Q: A phenylalanine just after two prolines marks this site on the target, an N-6 DNA methylase from Nocardioides. The binder is an antibody Fv.

Target: MADERERTEALATAYEDRLVAELPDERRTRGAFYTPPGLVDWILDRALTRGASRVLDPACGTGHFLVAAARRLGDVRAVHGSDLDPEAVRIARLRLQAEDPTVPAEEIAARVRVADGLTAWEGERFDAVVGNPPFLGQLKRRTAGQRGGL

Starting Fv: VH: QVQLVQSGAEVKKPGASVKVSCKASGYDIDDDPLNWVRQATGQGLEWMGGMLPPVDLEGYAQKFQGRVTMTTNTAISTAYMELSSLRSEDTAVYYCVRLRIGIVTEKFVEELGPWGQGTLVTVSS VL: QSVLTQPPSASGTPGQRVTISCSGSSSNIGRYGVSWYQQLPGTAPKLLIYSTIFRPSGVPDRFSGSKSGTSASLAIGGLQSEDEADYYCAASDIGSDEGAVFGGGTRLTVL

Predicted structure:
Amino acid sequence: MADERERTEALATAYEDRLVAELPDERRTRGAFYTPPGLVDWILDRALTRGASRVLDPACGTGHFLVAAARRLGDVRAVHGSDLDPEAVRIARLRLQAEDPTVPAEEIAARVRVADGLTAWEGERFDAVVGNPPFLGQLKRRTAGQRGGL
Amino acid sequence: QVQLVQSGAEVKKPGASVKVSCKASGYDIDDDPLNWVRQATGQGLEWMGGMLPPVDLEGYAQKFQGRVTMTTNTAISTAYMELSSLRSEDTAVYYCVRLRIGIVTEKFVEELGPWGQGTLVTVSS
Amino acid sequence: QSVLTQPPSASGTPGQRVTISCSGSSSNIGRYGVSWYQQLPGTAPKLLIYSTIFRPSGVPDRFSGSKSGTSASLAIGGLQSEDEADYYCAASDIGSDEGAVFGGGTRLTVL
């Protein structure tokens, strides 16, 4: 259980490291540089209120916002997401499965889709839409040195 | 009641540096991202960079990368932007501006304001 | 030059309705909300519209915003002499390293 969370988070890190190492433009186009963990918490503190039961990240990447929101709500069924990159979605689904192994994989797959977030959720209503705000999301974490070898 | 007050006008020679201050009142300067935008005389607005110190985030527009540094001193509610290796084309009014992040109808909104009054930096030989 | 394109000037007479356009792309206006700023001579910009259609408190309802596809518009109804100013659109852009991209500005003259 704790090992599976750690393993699936390592998949997300490896995915992000690979995209950063490949191309800056590719990273931008595919949402390759996903939000730093501290920013996720900062945003969710502002975005989520007590009883939210249907939460969307329409550009979820490897699921940083989805996982954090599911933990705060205590319910992996409460979160929904989409991304155009099938590998990002696969990792997001695995991370949510690790949060609650009792939820059938098909319920997670129904909630986390390979799709264009602009159209995938038409006609559906959500209590909150979360994710990296586009202006704030252009900021990068300052670190001593840099992220090293990526 | 929220206010950003900037340091006064400066005259610099090419190759020098300038450090503009921006003092916040009416809110905690760490609560929202702070940004710097400049405007050359008779020209448009140009984003330079921004920061969110509590989560150690910063970003700079590509044309300023390597020449600009943004810092804060939370104890005195003051932000700073330092631009080095000044050129004549850096002559502009420099604004600090708050990026307010809010939730309206379940969606994030991002809005710039309030703006500081601006600081004229003149770079001439 | 500017990622977002605005006409450099616009004009109208008191009481008329004027629109100012802002053209972008699928990486900015087609994806994100648009904001509009008014800048009176010698002053800092002031927010008029955020998230394409919303007015902050204190902005008259004769200012309105809209967008269609990759283009946005600011409409100013009941034009007044104090509306003479520069107007800028802005949006985020997924394809750039910048926090915001601005239009080049439109100088509105009230005749």

How do they meet?

A: Structures and binding effects here all come from prediction rather than measurement. HC and LC mark heavy- and light-chain residues, numbered sequentially along each chain; unprefixed residues are the target's. That phenylalanine, F135, lies against HC W47, HC L99, HC L112 and LC A100. CDR-H2 covers W42 and the stretch from L139 to R142.

Q: What does the first round, HC F108L, do?

A: It is computed to be favorable and becomes the current lead. In CDR-H3, the phenylalanine touches I43, A47, V130 and P133. Leucine keeps P133 and adds a backbone hydrogen bond with V129, perhaps because a smaller hydrophobic side chain lets the backbones approach.

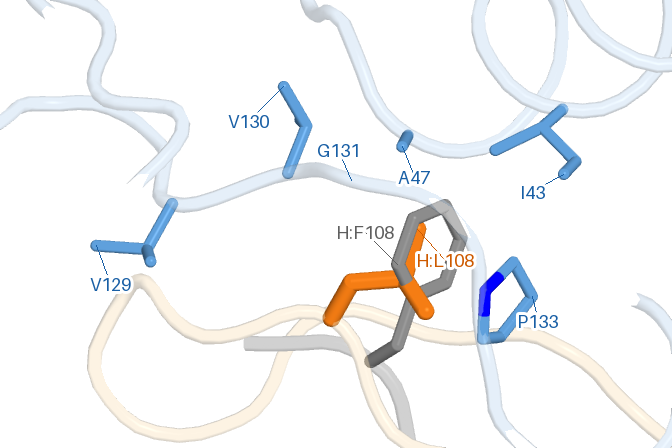
HC F108L is shown near V129, V130 and P133, with the old side chain gray, the new one orange and target residues blue. These views use one predicted model apiece and draw its polar contacts as dashes; the description keeps to bonds found in a majority of the models.

Q: And HC D56A + HC L112I?

A: The pair is computed to be unfavorable. HC 56 in CDR-H2 loses its packing and backbone hydrogen bond with R142, while HC 112 still meets F135. The pose shifts too, breaking contacts with P133 and P134, and neither edit can be blamed alone.

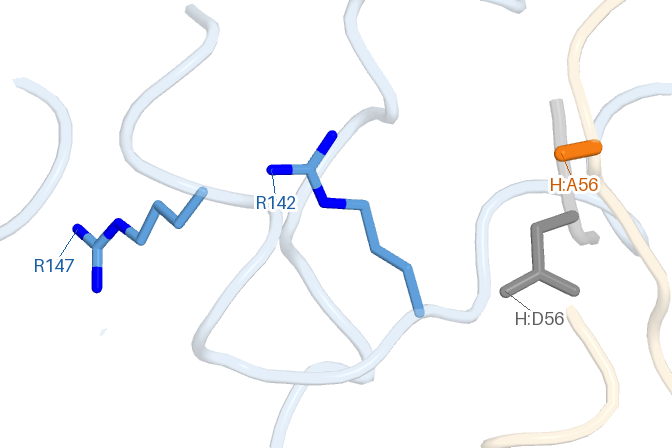
HC D56A is shown with R142 and R147.

Q: What about HC E110D + LC G95N?

A: This round is computed to be favorable, and both edits carry forward. The shorter acid in CDR-H3 keeps the hydrogen bonds to the F135 and L136 backbone, whose amides can suit a carboxylate. LC 95 in CDR-L3 grazes R27 before and after, now R30 as well. Elsewhere, LC S92 gains a hydrogen bond to Q138. Either edit could be responsible.

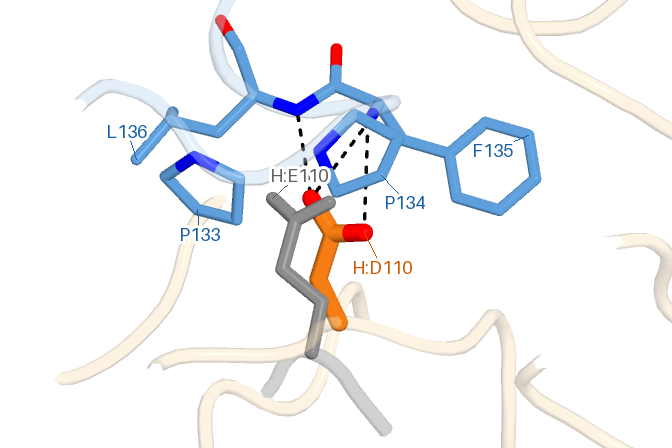
HC E110D is shown with P133, P134, F135 and L136.

Q: How does HC G59Y + HC I103E fare?

A: Against the current lead, it is computed to be unfavorable. Tyrosine turns a faint CDR-H2 contact with L139 into packing, but neighboring HC E58 loses its bonds to K140 and R142. Glutamate at HC 103 gives up isoleucine's light touch on R46 and A47.

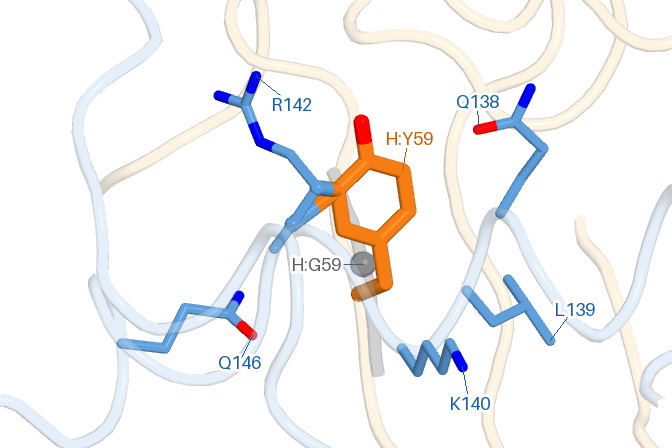
HC G59Y is shown near L139, K140 and R142.

Q: What happens with HC L57D?

A: It is computed to be strongly unfavorable. Leucine in CDR-H2 nestles against L39, L139, K140 and R141, whereas the aspartate variant cannot be placed reliably. Burying a charge beside two leucines probably costs more than the nearby basic residues repay.

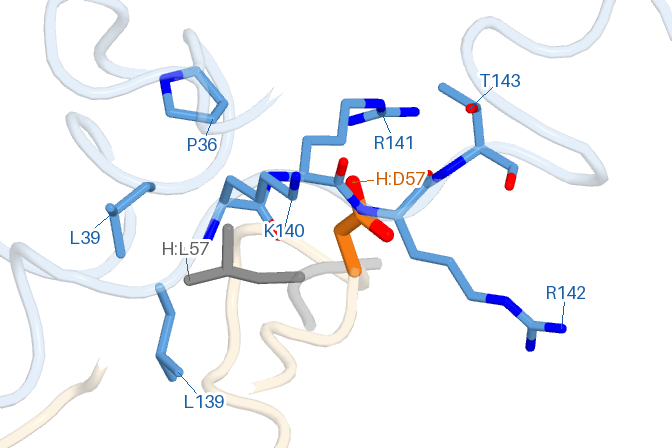
HC L57D is laid onto the earlier design's pose near L39, L139, K140 and R141.

Q: And LC E98P + LC G99S, in CDR-L3?

A: Together they are computed to be unfavorable. Both positions initially brush Q138; proline still does, and serine gains a backbone-mediated hydrogen bond to it. However, the pose moves, and LC Y32 and LC S92 lose interactions with P134. A stiffer loop may fit less easily.

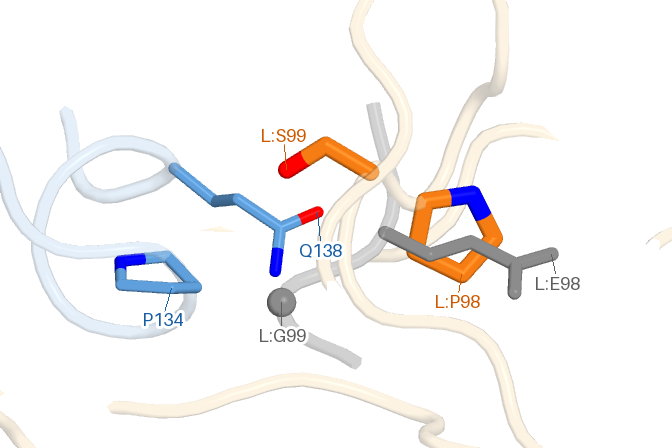
LC E98P + LC G99S is shown with P134 and Q138, the old binder laid onto the new pose.

Q: What comes of HC D28P + HC E106N?

A: The combination is computed to be favorable and joins the current lead. HC 106 in CDR-H3 trades contact with D127 and a V129 backbone bond for packing against L56 and F126 and a hydrogen bond to the W121 backbone. A neutral amide may suit those hydrophobic neighbors. HC 28 in CDR-H1 has no stable contact either way, though proline could contribute indirectly.

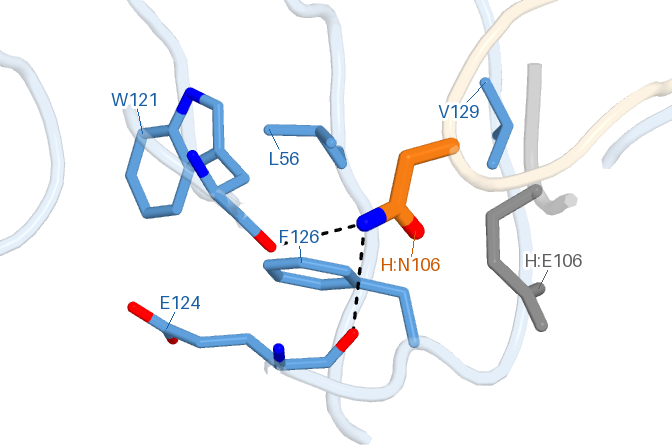
HC E106N is shown near L56, W121 and F126, the old binder laid onto the new pose.

Q: How about HC P53S + HC E111F?

A: The effect is computed to be neutral, so neither is kept. HC 53 in CDR-H2 stays unengaged, while HC 111 in CDR-H3 goes from no lasting contact to skimming F135. HC N106 swaps its L56 and F126 packing for backbone bonds, possibly an even trade.

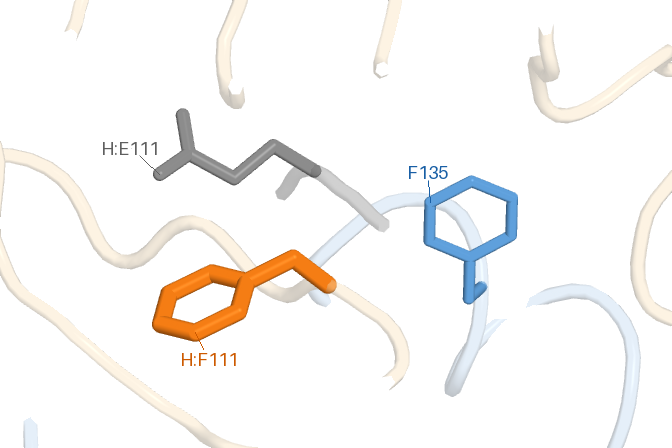
HC E111F is shown with F135.

Q: And HC L52W + HC N106K?

A: That round is computed to be strongly unfavorable. Tryptophan extends the CDR-H2 contact from W42 to L39 and L136, but HC P33 loses W42 and L136, which suggests crowding. Lysine leaves L56, F126 and W121 for the earlier glutamate's partners, D127 and V129. Their separate costs are unknown.

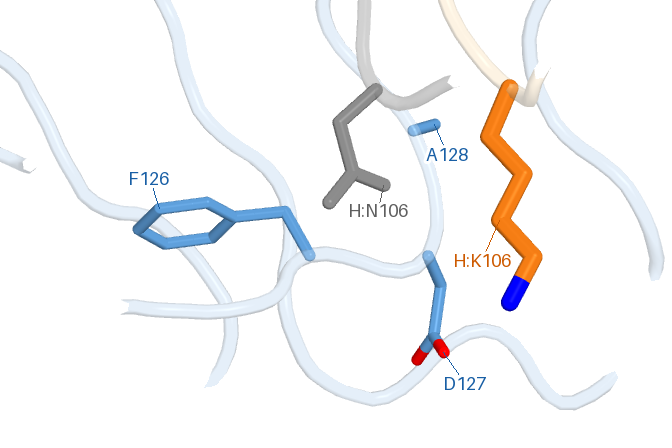
HC N106K is shown with F126, D127 and A128, the old binder laid onto the new pose.

Q: What does HC E58V + HC L108I give?

A: Little change is computed, and the current lead stands. Isoleucine preserves leucine's contacts with V130 and P133. Valine forfeits the R142 salt bridge, but new hydrogen bonds from HC Y60 to R142 and Q146 may compensate.

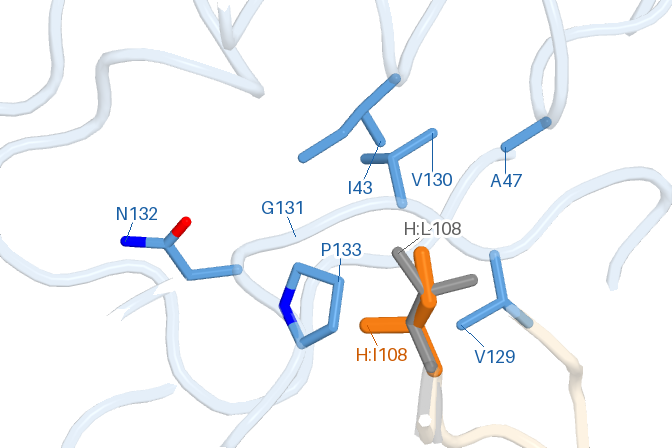
HC L108I is shown near I43, V130 and P133.

Q: What about HC L99P + LC Y32H?

A: These edits are computed to be strongly unfavorable. Proline in CDR-H3 retains F135 but loses L136, and histidine in CDR-L1 loses tyrosine's contact with P134. The pose shifts, and HC D110 no longer bonds to the L136 backbone. Proline may distort the loop, though its effect is not isolated.

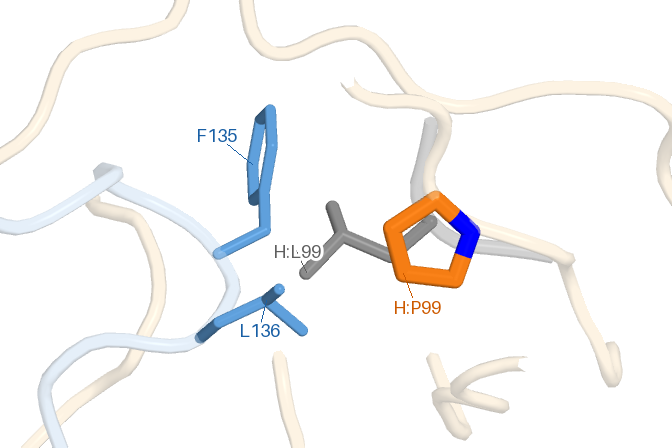
HC L99P is shown with F135 and L136.

Q: And LC S92W + LC E98I?

A: This CDR-L3 pair is computed to be unfavorable. Tryptophan still lies against P134 and F135 but lacks serine's hydrogen bond to the P134 backbone, while isoleucine drops a faint Q138 contact. HC D110 again loses its L136 bond, perhaps because the larger ring crowds the site.

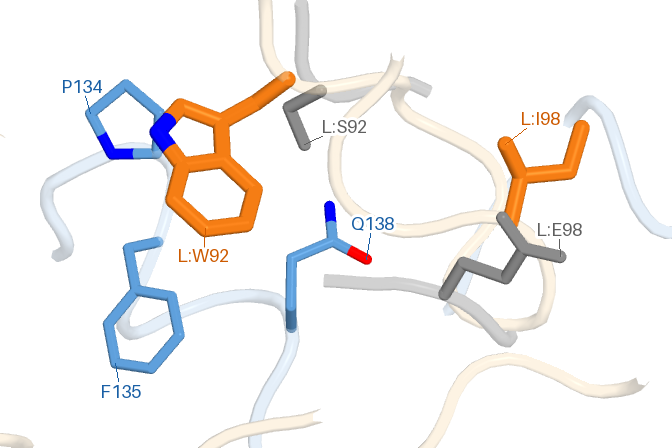
LC S92W + LC E98I is shown with P134, F135 and Q138.

Q: What does HC E111F do alone?

A: By itself it is computed to be neutral, and it is not kept. The ring only skims F135, where glutamate has no stable contact, and HC N106 rearranges as before. This suggests that HC P53S matters little in the earlier pair.

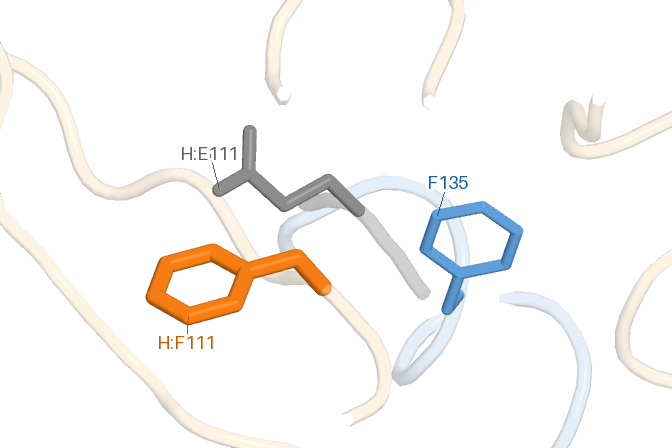
HC E111F is shown beside F135.

Q: How does LC S35G + LC S96F turn out?

A: It is computed to be unfavorable. Glycine removes a slight CDR-L1 contact with F135. In CDR-L3, phenylalanine rests against R27 where serine brushes Q138, and LC D93 loses its hydrogen bond with Q138. The new packing may not repay those losses.

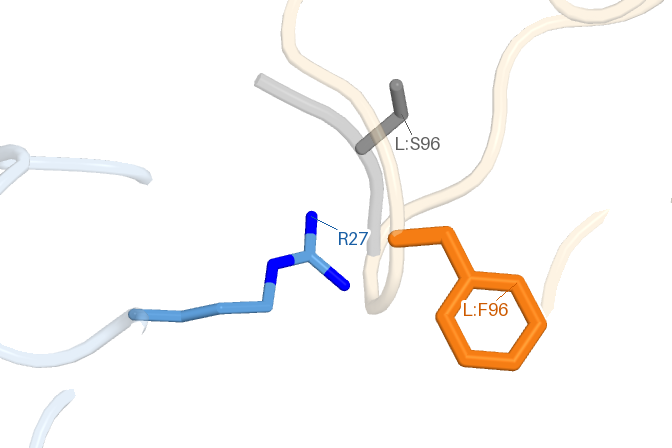
LC S96F is shown with R27.

Q: Which design is best overall?

A: The current lead, carrying HC D28P + HC E106N + HC F108L + HC E110D + LC G95N. It is computed to be far more favorable than the start, with moderate confidence in the modelled interface.

Final Fv: VH: QVQLVQSGAEVKKPGASVKVSCKASGYPIDDDPLNWVRQATGQGLEWMGGMLPPVDLEGYAQKFQGRVTMTTNTAISTAYMELSSLRSEDTAVYYCVRLRIGIVTNKLVDELGPWGQGTLVTVSS VL: QSVLTQPPSASGTPGQRVTISCSGSSSNIGRYGVSWYQQLPGTAPKLLIYSTIFRPSGVPDRFSGSKSGTSASLAIGGLQSEDEADYYCAASDINSDEGAVFGGGTRLTVL

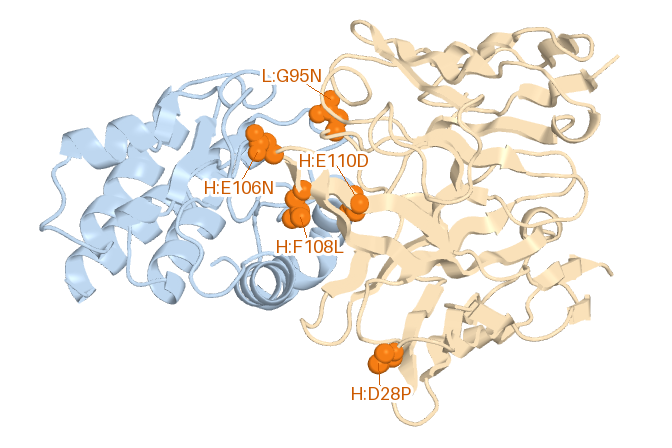
The final complex shows the target in pale blue, the binder in pale orange and side chains that differ from the start as orange spheres.

Q: So what does this target want from a binder?

A: The predictions favor hydrophobic packing and backbone hydrogen bonds around P133 to L136: leucine at HC 99, leucine or isoleucine at HC 108, a short acid at HC 110, serine at LC 92 and tyrosine at LC 32. They also favor leucines at HC 52 and HC 57, against W42 and L39 respectively, and a neutral amide at HC 106.

They disfavor aspartate at HC 57 and, less certainly, tryptophan at HC 52 or LC 92, proline at HC 99 and lysine at HC 106. Only the leucine preferences at HC 57 and HC 108 rest on single edits; the others are inferred from pairs.